User: An aspartate in a loop just past a helix marks the site I am studying, on the Cro/C1-type HTH DNA-binding domain-containing protein of Parapedobacter koreensis.

The target: MIIIFFKSYFYGCDYRQMALKQETLTPLGYYLAKKPVSKSKLGRMTGITKDRVGNLCNNIKSKPTIEEVYLIGLAVDGTYEKLMEYLCDGIELRPESEWDVTNAKEDY

The starting nanobody: QVQLQESGGGLVQAGGSLRLSCAASGSSISKLIAGWYRQAPGKQREFVAISRKGDTDYAGSVKGRFTISRDNAKNTVYLQMNSLEPEDTAVYYCNVLIGYNQYWGQGTQVTVSA

Here is the predicted structure of the unmutated complex.
């Protein structure tokens, strides 16, 4: 018998239970599910309430503030850059061809 | 901006297999969260599978039967569905996130007959 273990580390957010509530995964929820920091401990480290952290993990309409990203990054990674880069994956400037005006109407 | 096109749905007998594809254009999905959701008639859309790079997760009802994967060279996400059951009948949607913005395909019908 072959036993296949599928393991997902789920510390800060109970992501699988939250996903079953028909809400789309939030980027922050997916990130925190893989970090070894409970919602409780995260709250003590950052001052962000447990309810706010839960909402950030399971409600796509709840976006973290810049301060929250900074603090959460410090708490789970020791630096803010990894979380910031992760949350901004795929965000790009518009195509360079759109930066210049052709008829001088860009100014407002 | 990013556009998603699902394919691979169809009619299949219980116990059978299908592979769904979600071809993306307009942005690379290599770093993005991508996933599959499904909606049966009269029901709410529900989570099926999610992937980011090499990390994956599944709804309990499909774990062990469904596999999400991707081909970054083709900018495509796949859902391999094995051991299909009539309860898997639904419209399947792929989804990607760019930041907190969600992008959905139009869906592909999967029908599993007894």

How do they meet?

Expert: The binder's CDR1 and CDR2 approach that aspartate, target D89, while CDR3 lies across target P27, I60 and G90. Numbering is sequential along each chain, without an antibody scheme. However plausible they sound, all structures and binding effects here are computed, not measured.

User: In CDR2, R52 rests on target Y86 and forms a salt bridge with D89. Does the R52K mutant hold the target more tightly?

Expert: By prediction, yes, and it becomes the working design. Lysine keeps the positive charge and the same interactions, so the contacts do not explain the gain.

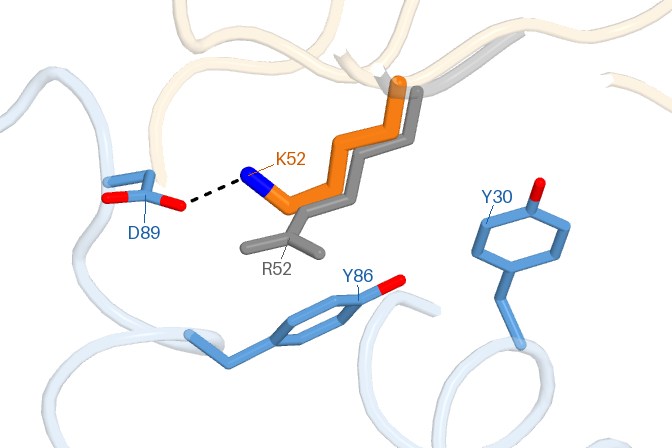
R52K beside target Y30, Y86 and D89, with the old side chain gray, the new one orange and target residues blue. Here and below, any dashes link polar atoms that lie close in one sampled model; the text follows the consensus of the predictions, so the two can differ.

User: K31 in CDR1 now only grazes target D89, and G54 in CDR2 has no steady partner. Does K31R+G54E give better affinity than the working design has?

Expert: Yes, better predicted affinity, and both mutations carry forward. R31 lies against target D89 and forms a salt bridge, while E54 stays free. Arginine's broad charged tip may reach the carboxylate better, though neither mutation is tested alone.

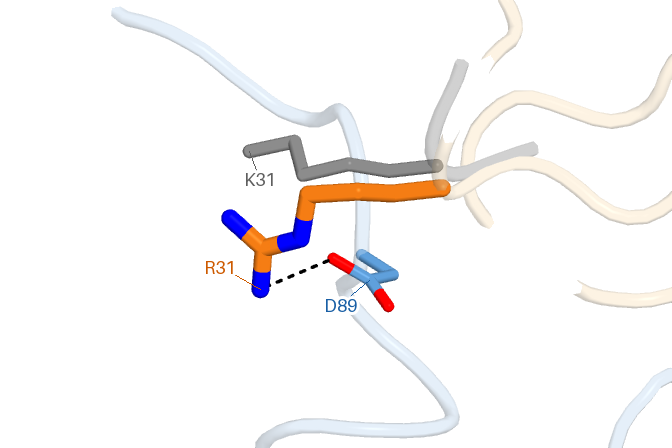
K31R beside target D89.

User: In CDR2, D57 hydrogen-bonds to target Y15 and pairs with target R16 and K34, while A59 has no lasting contact. Would D57Y+A59G lose grip?

Expert: Yes, its grip is predicted to loosen. Y57 leans on target Y30, G59 stays out of contact, and binder Y37 loses its hydrogen bonds to the target. Removing an acid from between basic residues is a likely cost, though glycine's flexibility may contribute.

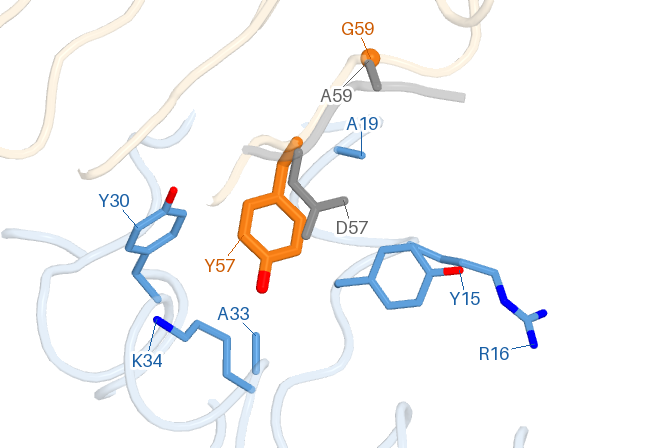
D57Y+A59G with target Y15, R16, Y30 and K34.

User: K53 in CDR2 has no steady partner, and I98 in CDR3 sits against target G90 and I91. Does K53R+I98Q hold on more tightly?

Expert: Seemingly not; its modelled grip stays similar, so neither is kept. R53 pairs with target D89, and Q98 hydrogen-bonds to the backbone of target G90. These polar gains may merely offset the lost hydrophobic packing.

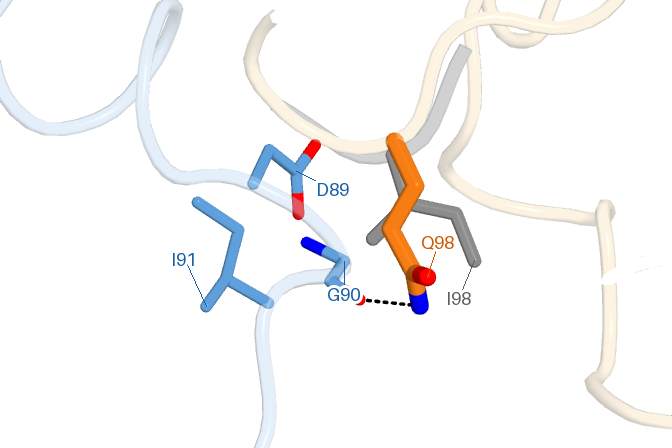
I98Q beside target D89, G90 and I91.

User: Y100 in CDR3 nestles among target P27, I60, K63 and P64 and hydrogen-bonds to the backbone of target L28. Does I98V+Y100N, which also shortens the side chain on target G90 and I91, improve affinity?

Expert: No, predicted affinity is far poorer. No reliable bound arrangement emerges, so new contacts are unknown. Asparagine probably cannot fill the ring's space, but valine may share the blame.

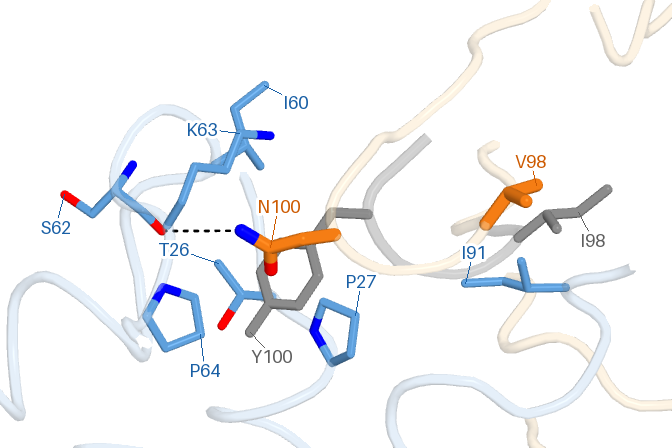
I98V+Y100N with target P27, I60, K63, P64 and I91.

User: In CDR1, R31 pairs with target D89, and L32 brushes target D89 and G90. Would R31N+L32R lose grip?

Expert: Yes, its computed grip loosens greatly. R32 takes over the salt bridge and touches target G90, while N31 hardly reaches target D89. Binder Y37 and F47 lose contacts around target L25, suggesting that moving the charge shifts how the framework sits.

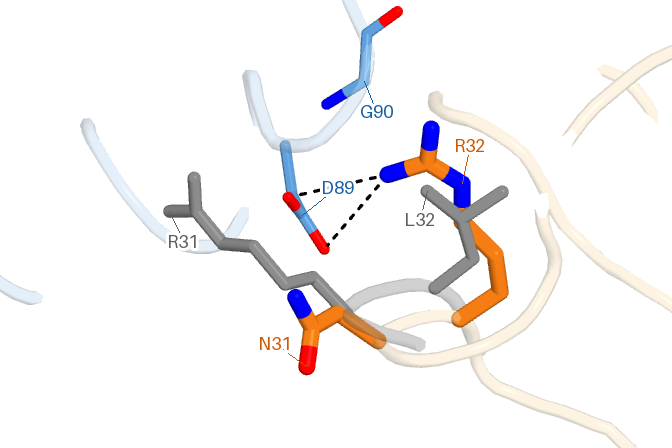
R31N+L32R beside target D89 and G90.

User: The backbone of D55 in CDR2 hydrogen-bonds to target Y30, and Y100 occupies the pocket by target P27 and I60. Does D55E+Y100L hold on more tightly?

Expert: Seemingly not; its predicted grip is much looser, with no trustworthy placement on the target. Leucine is hydrophobic but lacks tyrosine's flat ring and hydroxyl, a plausible cost that cannot be separated from lengthening D55.

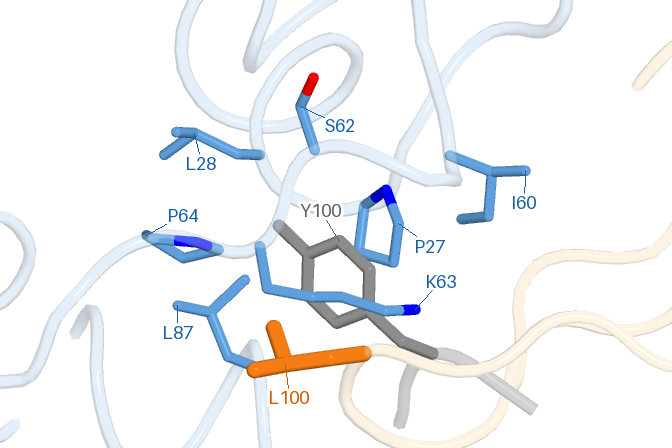
Y100L among target P27, L28, I60 and P64.

User: T56 in CDR2 only skims target Y30 and K34. Does T56A give better affinity?

Expert: No, poorer predicted affinity. A56 still skims target Y30, and so small a change in contacts explains little. Threonine's branched side chain may help shape the stretch between binder D55 and D57.

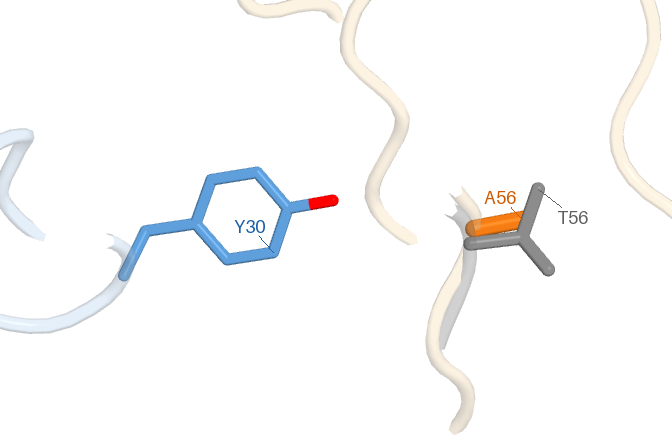
T56A beside target Y30.

User: D57 engages target Y15, R16 and K34, while Y100 reaches the backbone of target L28. Would D57L+Y100N lose grip?

Expert: Yes, a large loss is predicted. L57 rests on target Y30 without salt bridges. N100 touches target I60 and bonds to the backbones of target I60 and S62, which apparently cannot make up for losing both charge and ring.

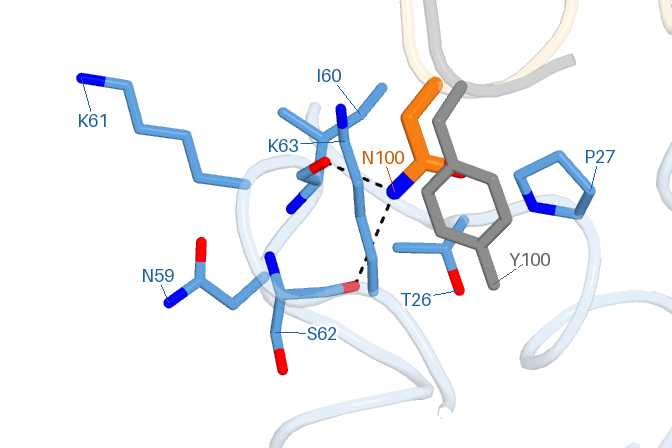
Y100N among target P27, I60, S62 and K63.

User: Does I98Q alone, replacing the isoleucine against target G90 and I91, hold on more tightly?

Expert: Seemingly not; its computed grip stays similar, and the working design keeps I98. Q98 again trades packing for a bond to the backbone of target G90. Binder K53 pairs with target D89 here, so that bridge does not require K53R.

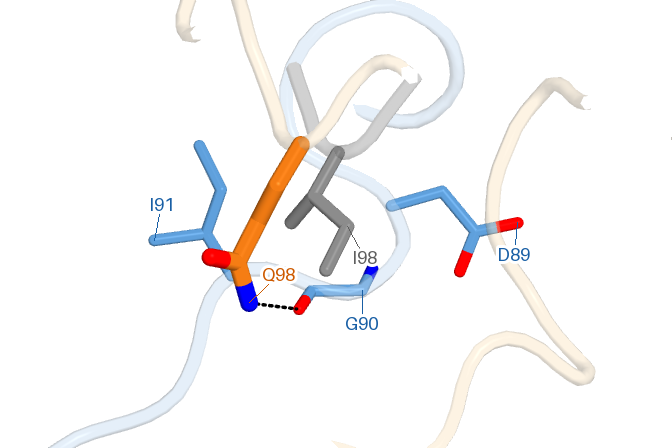
I98Q with target D89, G90 and I91.

User: D57 bridges target R16 and K34, and Y100 bonds to the backbone of target L28. Does D57P+Y100F improve affinity?

Expert: No, expected affinity is far poorer, and the complex is too uncertain to read contacts from. Phenylalanine keeps the ring without the hydroxyl, while proline removes a charge and constrains the backbone. Either could be responsible.

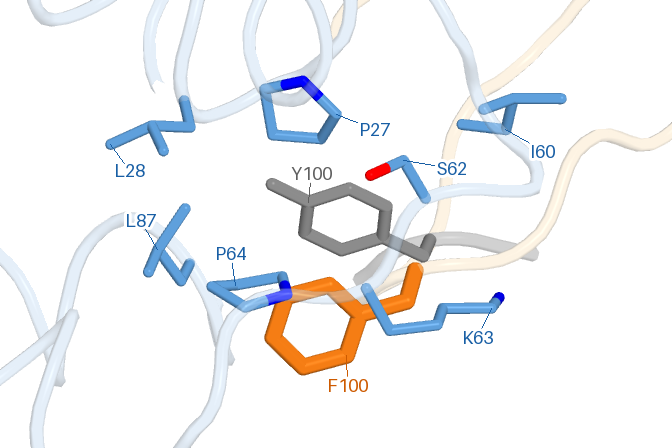
Y100F among target P27, L28, I60 and P64.

User: Would I98N, another replacement for the isoleucine on target G90 and I91, lose grip?

Expert: Yes, its modelled grip loosens. N98 only grazes target G90. One carbon shorter than glutamine, it seems to give up isoleucine's packing without reaching the compensating backbone bond.

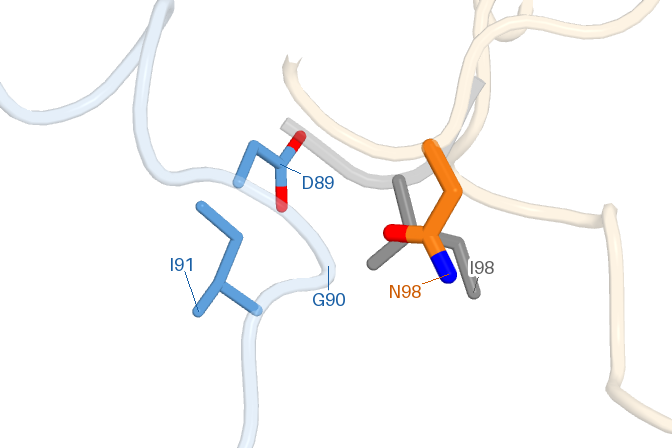
I98N beside target D89, G90 and I91.

User: I98 lies on target G90 and I91, while N101, also in CDR3, has no steady partner. Does I98Q+N101R hold on more tightly?

Expert: By prediction, yes, and both join the working design. Q98 bonds to the backbone of target G90 and also touches target I91, while binder K52 and K53 gain contacts with target D89. Since I98Q alone is neutral, N101R appears to make the difference. R101 has no steady contact itself, so it may act through loop shape or overall charge.

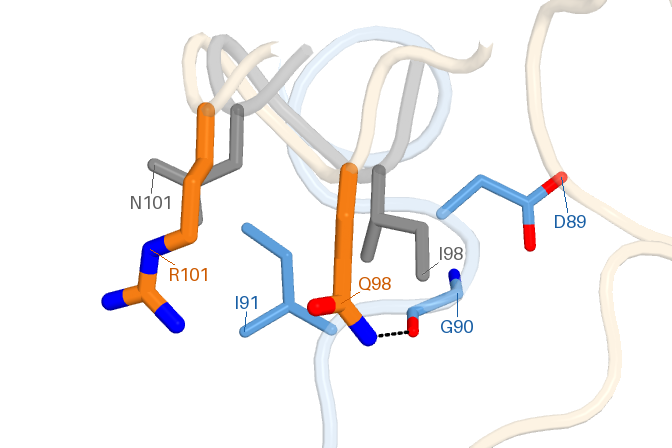
I98Q+N101R with target D89, G90 and I91.

User: D57 still meets target Y15, R16 and K34, and Y100's pocket now includes target T26. Does D57E+Y100W give better affinity than this working design?

Expert: No, far poorer predicted affinity. E57 retains only the bridge to target K34. W100 keeps most of the packing and reaches target L87, but loses the bond to target L28. Preserving charge and aromaticity seems insufficient when the geometry changes.

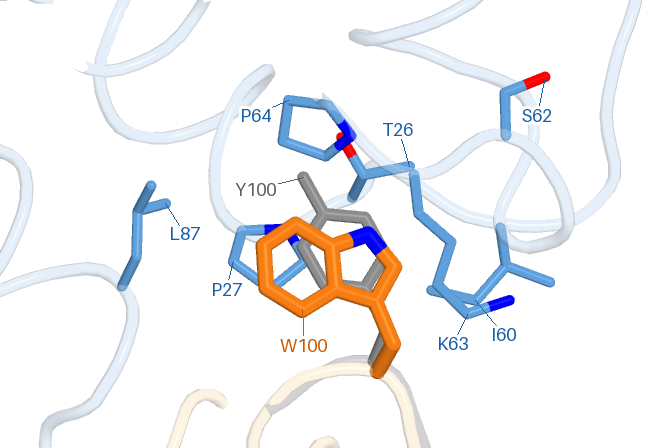
Y100W among target P27, I60, P64 and L87.

User: Q98 bonds to target G90 and touches target I91, while D57 holds target Y15, R16 and K34. Would D57E+Q98F lose grip?

Expert: Yes, its grip is expected to loosen sharply. E57 keeps target K34 but exchanges target Y15 and R16 for F5 and Y30. F98 barely meets target G90 and I91. The longer acid probably fits poorly, and phenylalanine's side chain cannot replace glutamine's hydrogen bond.

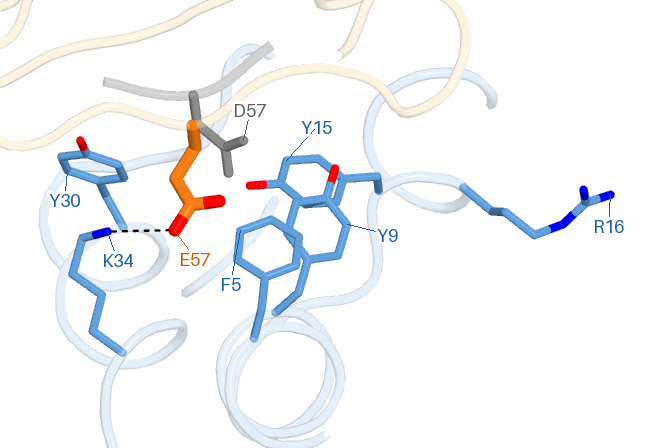
D57E with target F5, Y15, R16, Y30 and K34.

User: K52 lies on target Y86 and pairs with target D89, and Y100 sits between target P27 and P64. Does K52L+Y100M hold on more tightly?

Expert: Seemingly not; its predicted grip is far weaker, with no dependable bound structure. Leucine cannot form the salt bridge, and methionine offers neither ring nor hydroxyl, so both may hurt.

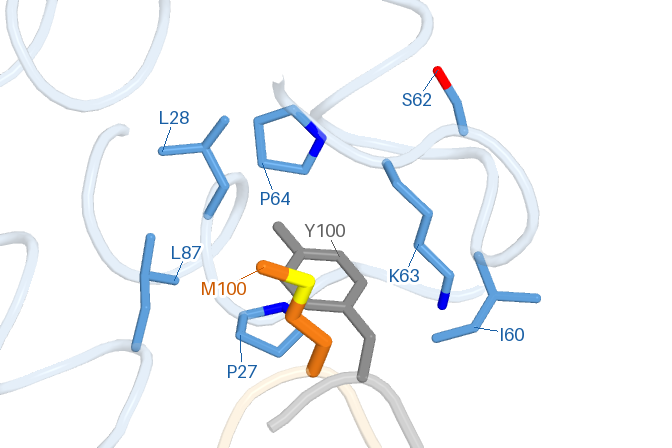
Y100M among target P27, L28, I60 and P64.

User: Starting from those same K52 and Y100 contacts, does K52Y+Y100D improve affinity?

Expert: No, computed affinity is much poorer, and the mutant's placement is uncertain. Likely costs are the lost positive charge beside target D89 and a carboxylate placed in a largely nonpolar pocket.

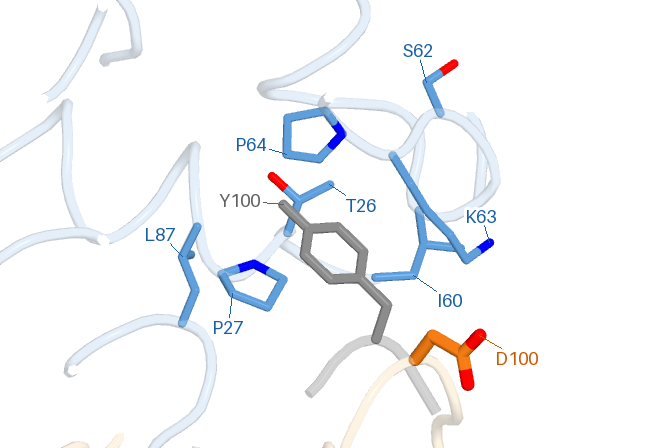
Y100D, laid onto the working design's pose, with target P27, I60, K63 and P64.

User: G99 in CDR3 lightly touches target P27, L87 and I91, next to Y100 in its pocket. Would G99I+Y100M lose grip?

Expert: Yes, a severe loss is predicted, and no convincing complex emerges. Isoleucine may crowd the loop or forbid a bend that glycine allows, but losing the tyrosine could be enough.

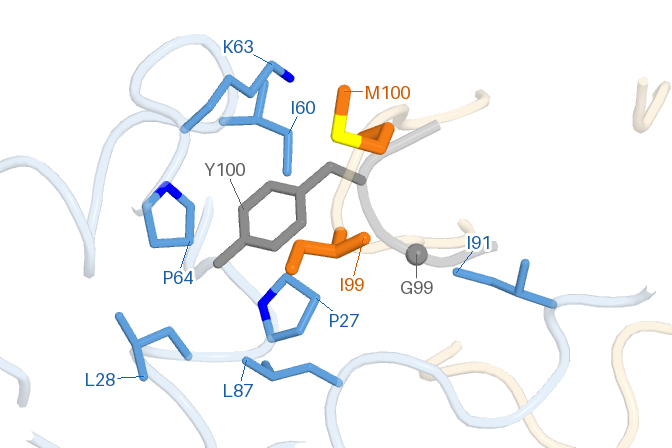
G99I+Y100M with target P27, L28, I60, L87 and I91.

User: Which design comes out best overall?

Expert: The one carrying K31R+R52K+G54E+I98Q+N101R. It is predicted to bind far better than the start, with moderate confidence in its interface.

Its sequence: QVQLQESGGGLVQAGGSLRLSCAASGSSISRLIAGWYRQAPGKQREFVAISKKEDTDYAGSVKGRFTISRDNAKNTVYLQMNSLEPEDTAVYYCNVLQGYRQYWGQGTQVTVSA

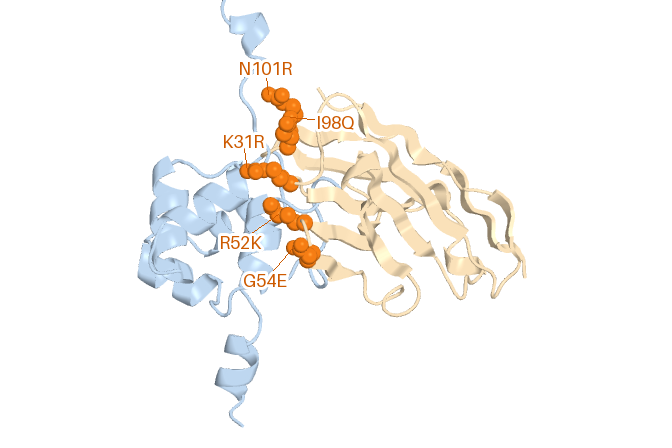
The whole final complex, with the target pale blue, the binder pale orange and side chains that differ from the start as orange spheres.

User: What does this target want from a binder?

Expert: The predictions favor positive side chains around target D89, supplied by binder R31, K52 and K53, and a short acid at binder position 57 to meet target Y15, R16 and K34. They also favor tyrosine at 100, filling the pocket by target P27, I60 and P64 and bonding to the backbone of target L28. Every mutant altering binder 57 or 100 fares worse, although each carries a second mutation.

At binder position 98, isoleucine's packing and glutamine's hydrogen bond serve about equally, and glutamine together with R101 does best. Binder I33, I50 and L97 add hydrophobic contact, and framework Y37 and F47 meet the target around L25, though none of these is tested by mutation.

The predictions argue against asparagine at 98 and alanine at 56. Less directly, they discourage moving the charge from 31 to 32, removing it at 52, or enlarging G99. Even similar-looking replacements for D57 and Y100 are best avoided.